The target is a Peptidase A2 domain-containing protein from Archaea.

Target sequence, possibly a single domain of the protein: MGRIYRAVEISGNGGKEIAVAIVDTGADKTVISQTLANKIKTEMYGTFYAVCASQTMLKGRYADVVITEIRSKKQTKMPVGVSDVPFDTDDIDDDGIDVILEKNLKFNK

Starting nanobody, numbered sequentially rather than by an antibody scheme: QLQLVESGGGLVQAGGSMRLSCAASRNILDYLVGWHRQAPGKQRELVAKIFVNRIKYADSVKGRFTISRDNTKNTVYLQMNSLKVEDTAVYYCAADDSYYGKYYWGQGTQVTVSS

This is the structural model for those sequences.
Amino acid sequence: MGRIYRAVEISGNGGKEIAVAIVDTGADKTVISQTLANKIKTEMYGTFYAVCASQTMLKGRYADVVITEIRSKKQTKMPVGVSDVPFDTDDIDDDGIDVILEKNLKFNK
Amino acid sequence: QLQLVESGGGLVQAGGSMRLSCAASRNILDYLVGWHRQAPGKQRELVAKIFVNRIKYADSVKGRFTISRDNTKNTVYLQMNSLKVEDTAVYYCAADDSYYGKYYWGQGTQVTVSS
């Protein structure tokens, strides 16, 4: 049984990147990696806390991004967490997954 | 349904090169596409996979094999260089549509590396 993956484009203040996302059925917030946040040069603010499906606490800062689902091309503009710690998965990439999508995230224009 | 057709296999001398192609019946940019291989008497093993801009290789082929994609042709390639006799296997293309939880496999193409 594989994870649910999505191809998304994440747009920040200074760029956009196509990234691999995992849909996490236990996540209540959408989170991106620090590596991705740096590539899109987004400004960070506030303090972010979330609990993932593993009951692991994530903390970091918020960033405002536009997320585009590659298959549908639909977008959503929203705040996301920028995690202080890297996401650990080696199913696709040696440096892991860059986006955790919350369950039931809707992409609307 | 997605159809995958492998081509490019055959006989090659050790130290040689070969390019495999996996042609898909539709756009596969947002599929996790991989090359797997199965040698006689062995279990099928992942060789390389690509998803969007992310690529992963098995340790045994790093530096010798390169996976790539041409989205205008809906085709994924495996360039195999510095081939060894132990690379002899049937090579399979697979596409994982994790969006719907479906896997698709090609029929395979034989690669034989002679010493």
């Amino acid at each position: 049984m594989g994870r649910i993956y999505r191809a998304v484009e994440i747009s920040g203040n200074g760029g956009k990147e196509i990234a691999v996302a995992i849909v996490d059925t236990g996540a209540d917030k959408t989170v991106i990696s620090q590596t991705l946040a740096n590539k899109i040069k987004t400004e960070m603010y506030g303090t972010f806390y979330a609990v993932c499906a593993s009951q692991t606490m994530l903390k970091g800062r918020y960033a405002d991004v536009v997320i585009t689902e590659i298959r549908s091309k639909k977008q959503t503009k929203m705040p996301v967490g920028v995690s202080d710690v890297p996401f650990d998965t080696d199913d696709i990439d040696d440096d892991g997954i860059d986006v955790i999508l919350e369950k039931n995230l809707k992409f609307n224009k | 349904q997605l159809q995958l057709v492998e081509s490019g296999g055959g006989l090659v001398q050790a130290g040689g090169s070969m390019r495999l192609s996996c042609a898909a019946s539709r756009n596969i940019l947002d599929y996790l596409v991989g090359w797997h291989r199965q040698a006689p008497g062995k279990q099928r093993e992942l060789v390389a996979k690509i998803f969007v801009n992310r690529i992963k290789y098995a340790d045994s082929v790093k530096g010798r094999f390169t996976i790539s994609r041409d989205n205008t042709k809906n085709t994924v390639y495996l360039q195999m260089n510095s081939l060894k006799v132990e690379d002899t296997a049937v090579y399979y293309c697979a596409a994982d549509d994790s969006y719907y939880g479906k896997y698709y496999w090609g029929q395979g193409t034989q690669v034989t590396v002679s010493s």

Every structure described, and every gain, loss or lack of change in binding, is computed rather than measured.

The first trial, D to Q at position 30 in the binder's CDR1, lowers computed binding. A negative charge is lost, but neither this variant nor the start can be placed reliably on the target, so contacts cannot explain the decline.

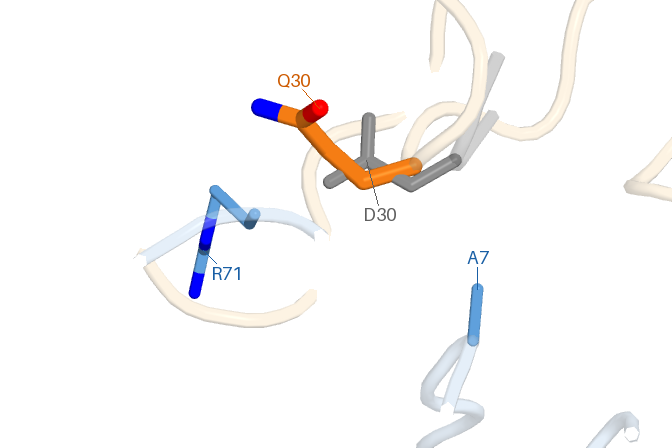
D to Q at position 30, with the old side chain gray, the new one orange, and target A7 and R71 blue. In every panel, a dashed line is a polar contact in that particular model; the text follows the consensus of the predictions, so the two can differ.

Combining D to L at position 30 with S to Y at position 98 in CDR3 gives a poorer predicted binder. Both replacements add hydrophobic surface, and the binding mode remains uncertain.

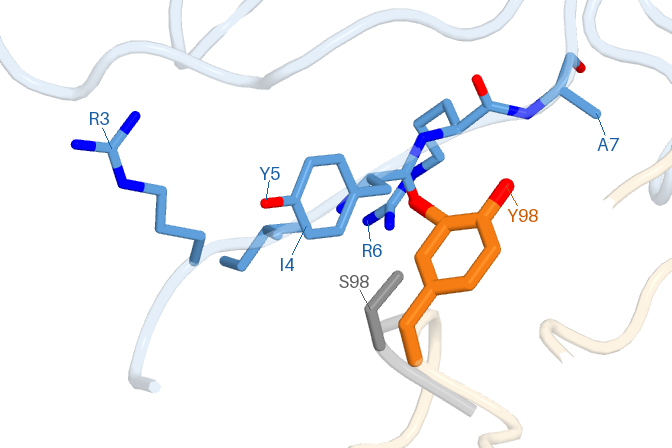
S to Y at position 98, with target R3 through A7.

With D to E at position 30 and K to H at position 56 in CDR2, the nanobody is predicted to bind worse. The acid lengthens and a positive charge is largely removed, but there is no dependable model in which to judge either.

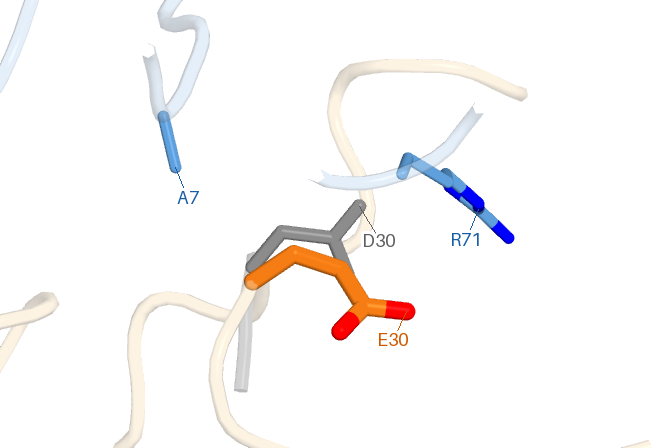
D to E at position 30, with target A7 and R71.

Trial 4 makes D to Y at position 97 in CDR3, and computed binding goes down. Exchanging this acid for an aromatic ring leaves the complex unresolved, and the start remains the incumbent.

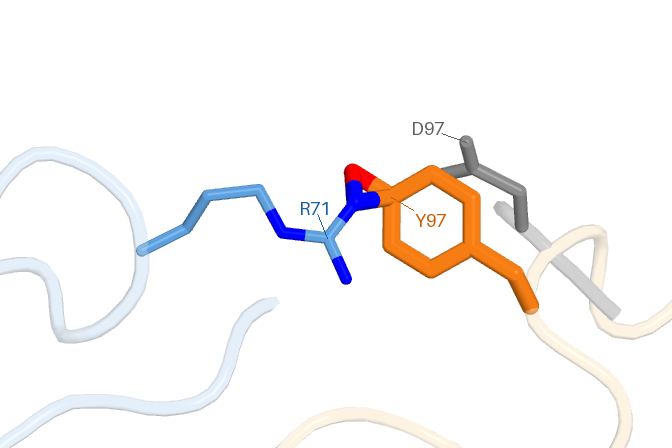
D to Y at position 97, with target R71.

R to K at position 54 in CDR2, with Y to E at position 100 in CDR3, gives a better predicted binder, which becomes the incumbent. A defined interface now appears. Binder K54 lies against target V20, I92 and D93, forms salt bridges with D93 and D98, and hydrogen-bonds to the G96 backbone. Binder E100 only grazes target R71. Lysine seems well suited to this acidic loop, although the trial does not separate the two replacements.

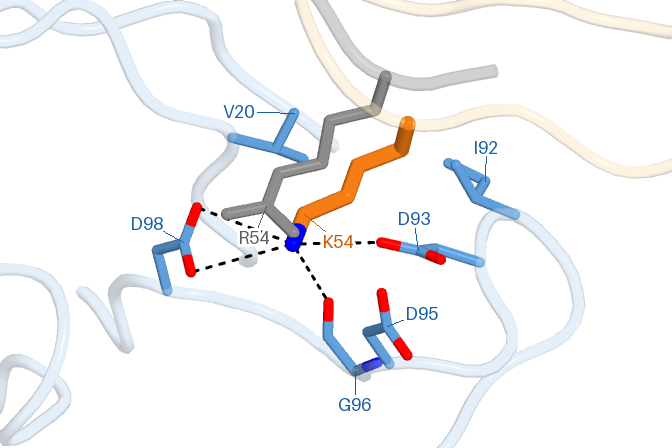
R to K at position 54, with target V20, I92, D93, G96 and D98.

After L to A at position 29 and D to P at position 30, both in CDR1, computed binding falls sharply. In the incumbent, L29 has no persistent contact, whereas D30 forms a salt bridge with target R71. Proline removes that charge and constrains the backbone, which may explain why the variant has no settled placement.

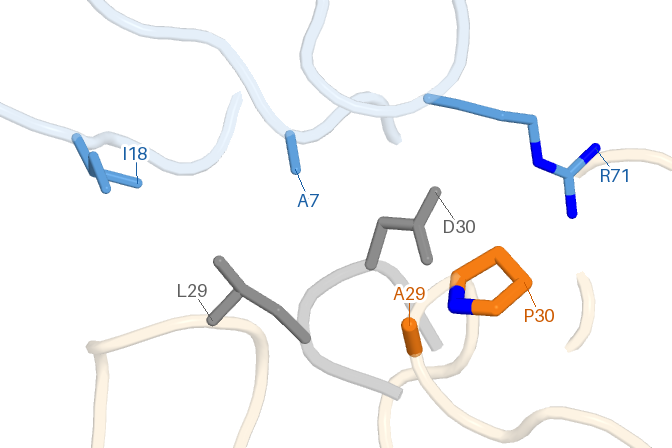
L to A at position 29 and D to P at position 30, with target A7, I18 and R71.

Trial 7 pairs K to S at position 54 with Y to E at position 99 in CDR3, and is predicted to bind far worse. Serine cannot reproduce the lysine's salt bridges, and glutamate lacks the ring that rests on target R6, E69 and R71. Either loss could account for the now uncertain interface.

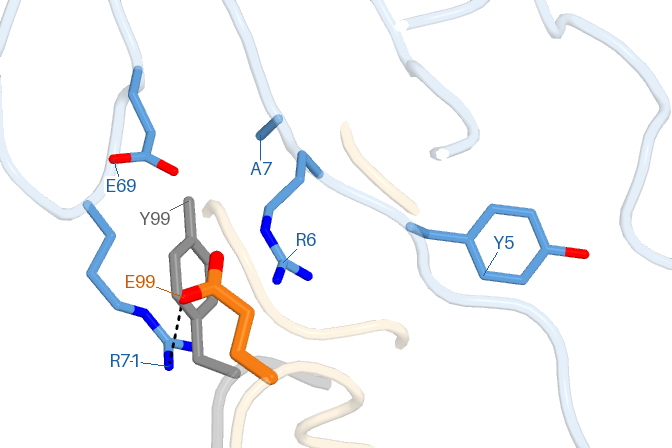
Y to E at position 99, with target R6, E69 and R71.

N to Y at position 53 in CDR2 and Y to L at position 99 together yield a poorer predicted binder. Binder N53 only skims target V20 and D98, so the pair adds bulk at a marginal contact while removing the well-packed ring at 99. No reliable complex emerges to show which matters more.

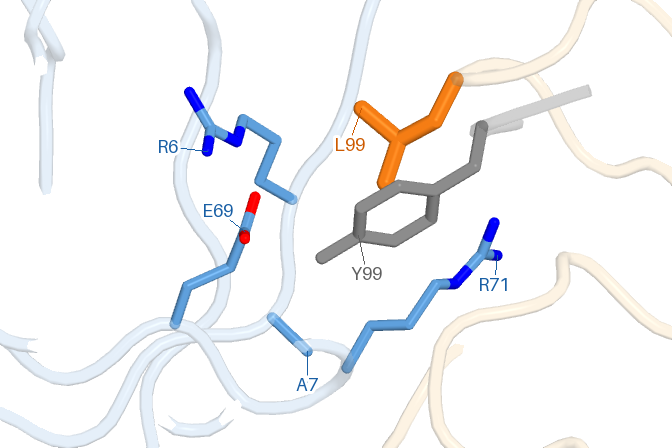
Y to L at position 99, with target R6, E69 and R71.

Trial 9 combines K to R at position 54 with S to H at position 98, and computed binding goes down. Arginine hydrogen-bonds to the backbone of target D93 and D95 but lacks the lysine's salt bridges. Histidine rests against target Y5, whose backbone the serine bonds to in the incumbent. Binder K56 gains a salt bridge to target D93, while binder K49 loses its bridge to target D91, and packing on target I92 and R6 thins. A poorer fit in the acidic loop is a plausible cause.

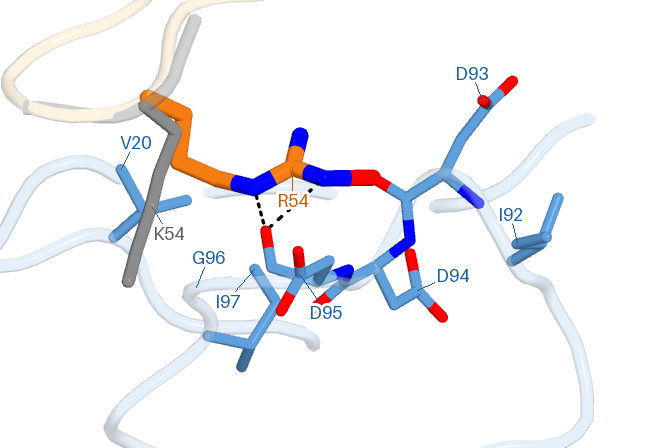
K to R at position 54, with target V20 and I92 through I97.

The variant with Y to H at position 31 in CDR1 and K to R at position 49 in CDR2 is predicted to bind worse. Either residue at 31 scarcely reaches target R71. Arginine at 49 bonds to the backbone of target D91 and I92 but gives up the D91 salt bridge. Binder K56 also loses its bridge to target D94, binder F51 leaves target R6, and binder R26 nears the like-charged target R71. Conserving charge evidently need not conserve ion pairs.

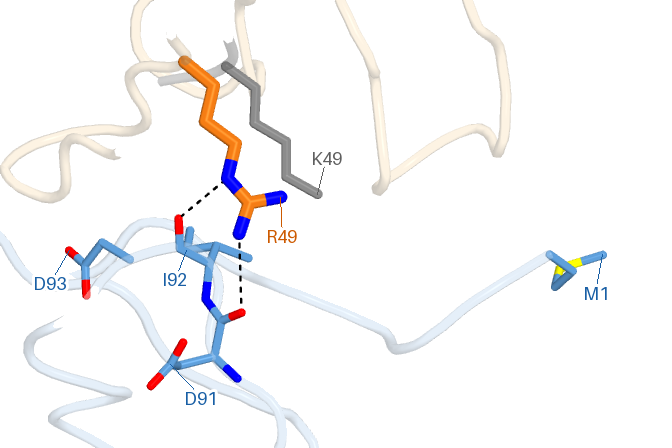
K to R at position 49, with target D91, I92 and D93.

On its own, Y to S at position 99 makes a far poorer predicted binder. Serine is too small to cover target R6, E69 and R71 as tyrosine does, and the binding mode becomes uncertain, suggesting that the ring helps anchor CDR3.

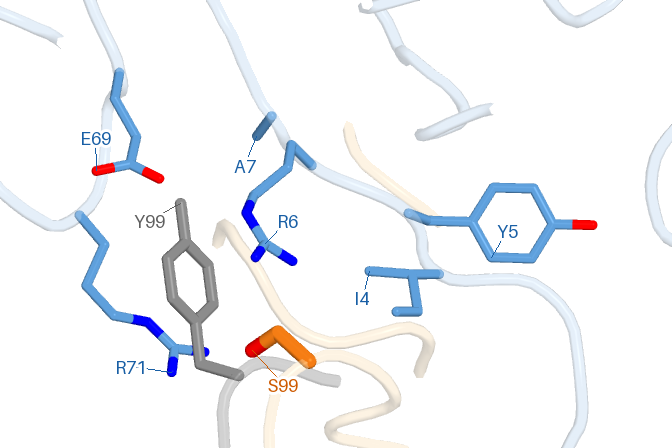
Y to S at position 99, with target R6, E69 and R71.

With F to S at position 51 and N to R at position 53, both in CDR2, computed binding drops steeply. Binder F51 occupies a patch formed by target Y5, R6, A7, V20 and I92. A small polar residue would probably leave this largely nonpolar surface uncovered, though the variant cannot be positioned reliably and the arginine may contribute.

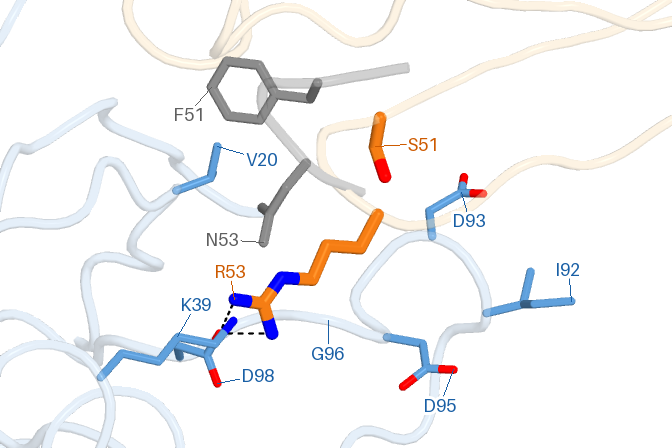
F to S at position 51 and N to R at position 53, with target V20, I92, D93 and D98.

Trial 13, K to L at position 56 with E to D at position 100, is predicted to bind worse. The lysine contacts target D91 and I92 and pairs with D94, whereas leucine merely brushes D93. The shorter acid at 100 loses its faint contact with target R71. Binder S98 gains a backbone hydrogen bond to target R6, but binder L32 leaves target I92 and binder K49 loses its salt bridge. Reduced charge pairing with the acidic loop may underlie the result.

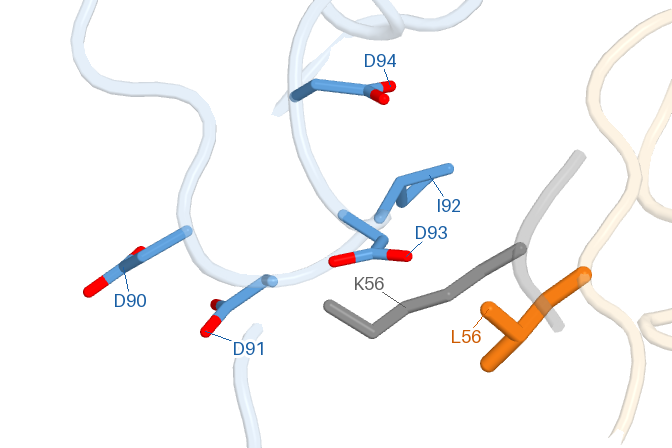
K to L at position 56, with target D90 through D94.

The single replacement F to M at position 51 raises computed binding greatly and is carried forward. Methionine meets the same target residues as phenylalanine: Y5, R6, A7, V20 and I92. The backbone of binder I55 gains a hydrogen bond to target D93, while binder K49 loses its salt bridge and binder V52 leaves target A7. A flexible hydrophobic chain may fit the patch better than a rigid ring, but the contacts do not explain so large a gain.

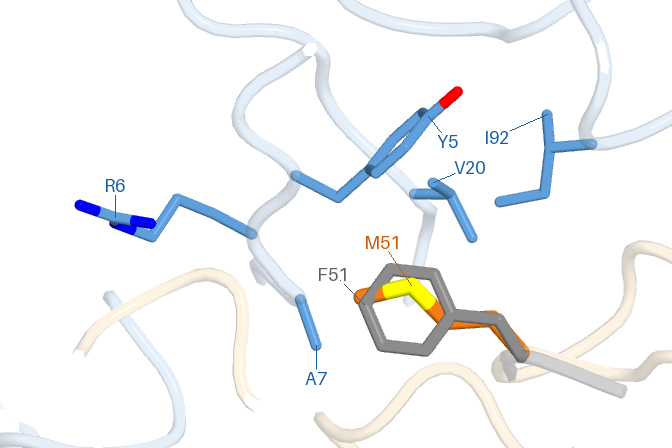
F to M at position 51, with target Y5, R6, A7, V20 and I92.

Adding Y to I at position 31 and S to H at position 98 produces a better predicted binder and a new incumbent. Position 31 stays peripheral. Histidine drops the serine's hydrogen bond to target R3, but keeps the Y5 contacts, packs against I4 and bonds through its own backbone to R6. Binder E100 now pairs with target R71, and binder D30 reaches target I70. These gains appear to outweigh binder Y99 leaving target R6 and binder R26 approaching target R71, though neither replacement can take sole credit.

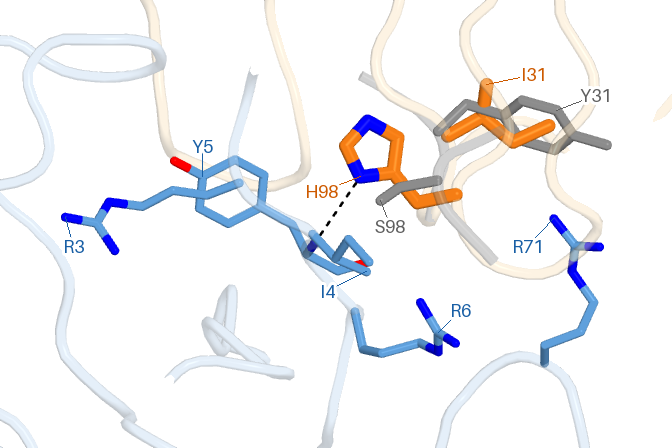
Y to I at position 31 and S to H at position 98, with target R3 through R6 and R71.

Y to F at position 99 leaves computed binding about the same, and the incumbent keeps its tyrosine. Phenylalanine retains the packing on target E69 and R71 and also meets R6, so the hydroxyl seems dispensable.

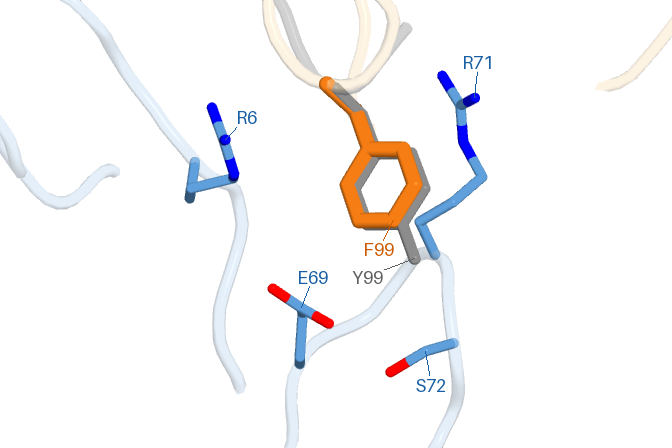
Y to F at position 99, with target R6, E69, R71 and S72.

With D to S at position 97 and Y to Q at position 99, the design is predicted to bind far worse. Serine forfeits the aspartate's salt bridge to target R71. Glutamine hydrogen-bonds to target E69 and still touches R71, but offers no ring. Although binder V52 gains target A19, binder D30 loses target I70, and binder H98 loses its packing on target I4 and its bond to Y5, suggesting a wider disturbance.

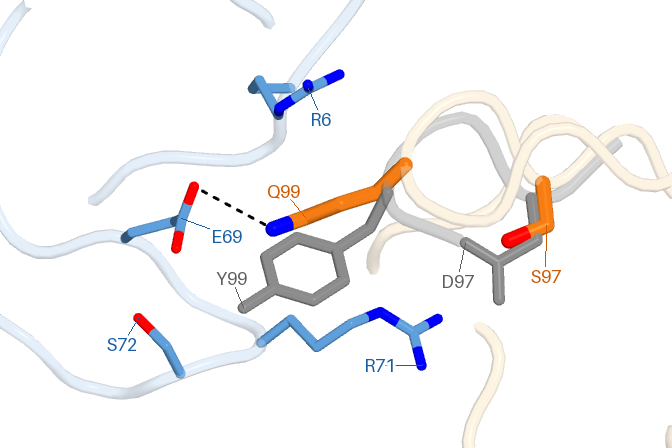
D to S at position 97 and Y to Q at position 99, with target R6, E69, R71 and S72.

L to G at position 29 with I to L at position 55 in CDR2 sends computed binding sharply down. Glycine loses a slight contact with target I18, while position 55 still bonds to target D93 through its backbone. Binder K49 and K56 gain salt bridges, but binder D30 no longer packs against target I70 and R71, and binder L32 shifts from target I92 to Y5. Glycine may loosen CDR1, though its effect is not isolated.

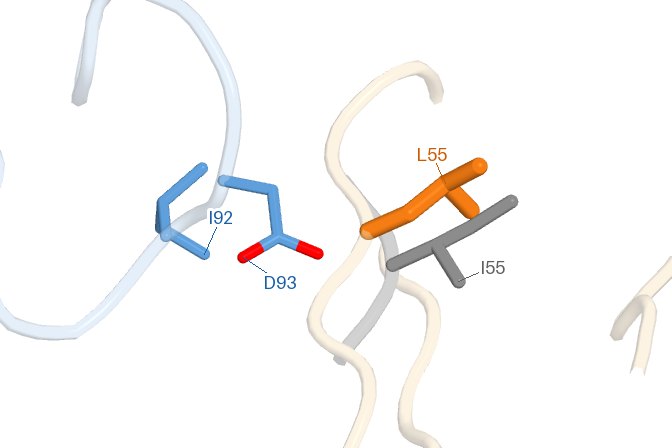
I to L at position 55, with target I92 and D93.

The best of the series is the trial 15 design, a far better predicted binder than the start, with a confidently modelled interface. Its replaced residues are I31, M51, K54, H98 and E100.

Final sequence: QLQLVESGGGLVQAGGSMRLSCAASRNILDILVGWHRQAPGKQRELVAKIMVNKIKYADSVKGRFTISRDNTKNTVYLQMNSLKVEDTAVYYCAADDHYEGKYYWGQGTQVTVSS

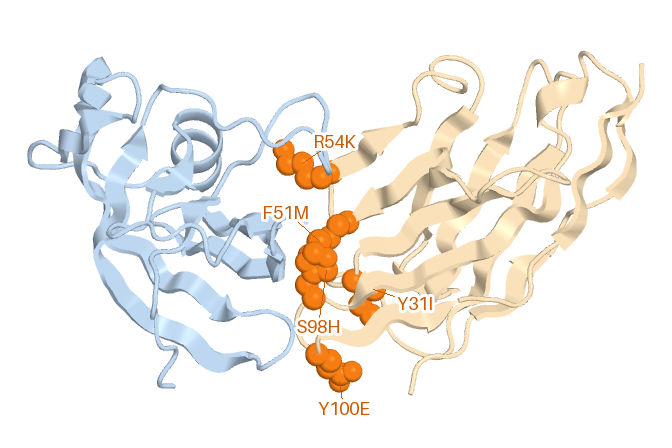
The final complex, with the target pale blue, the binder pale orange, and side chains that differ from the start as orange spheres.

The predictions favor a binder with a hydrophobic center between oppositely charged flanks. At the center, position 51 calls for a nonpolar side chain against target Y5, R6, A7 and V20, with methionine preferred to phenylalanine, while histidine at 98 fits along the target strand from I4 to R6. On one flank, binder lysines at 49, 54 and 56, joined by framework K62, engage the acidic target loop from D90 to D98. On the other, binder acids at 30, 97 and 100 pair with target R71, and position 99 needs an aromatic ring, either tyrosine or phenylalanine, against target E69 and R71.

The clearest replacement to avoid is a small polar residue at 99. Mostly on the evidence of paired replacements, the predictions also disfavor removing the acids at 30 and 97, exchanging the CDR2 lysines even for arginine, placing serine at 51, and shrinking binder L29 to alanine or glycine.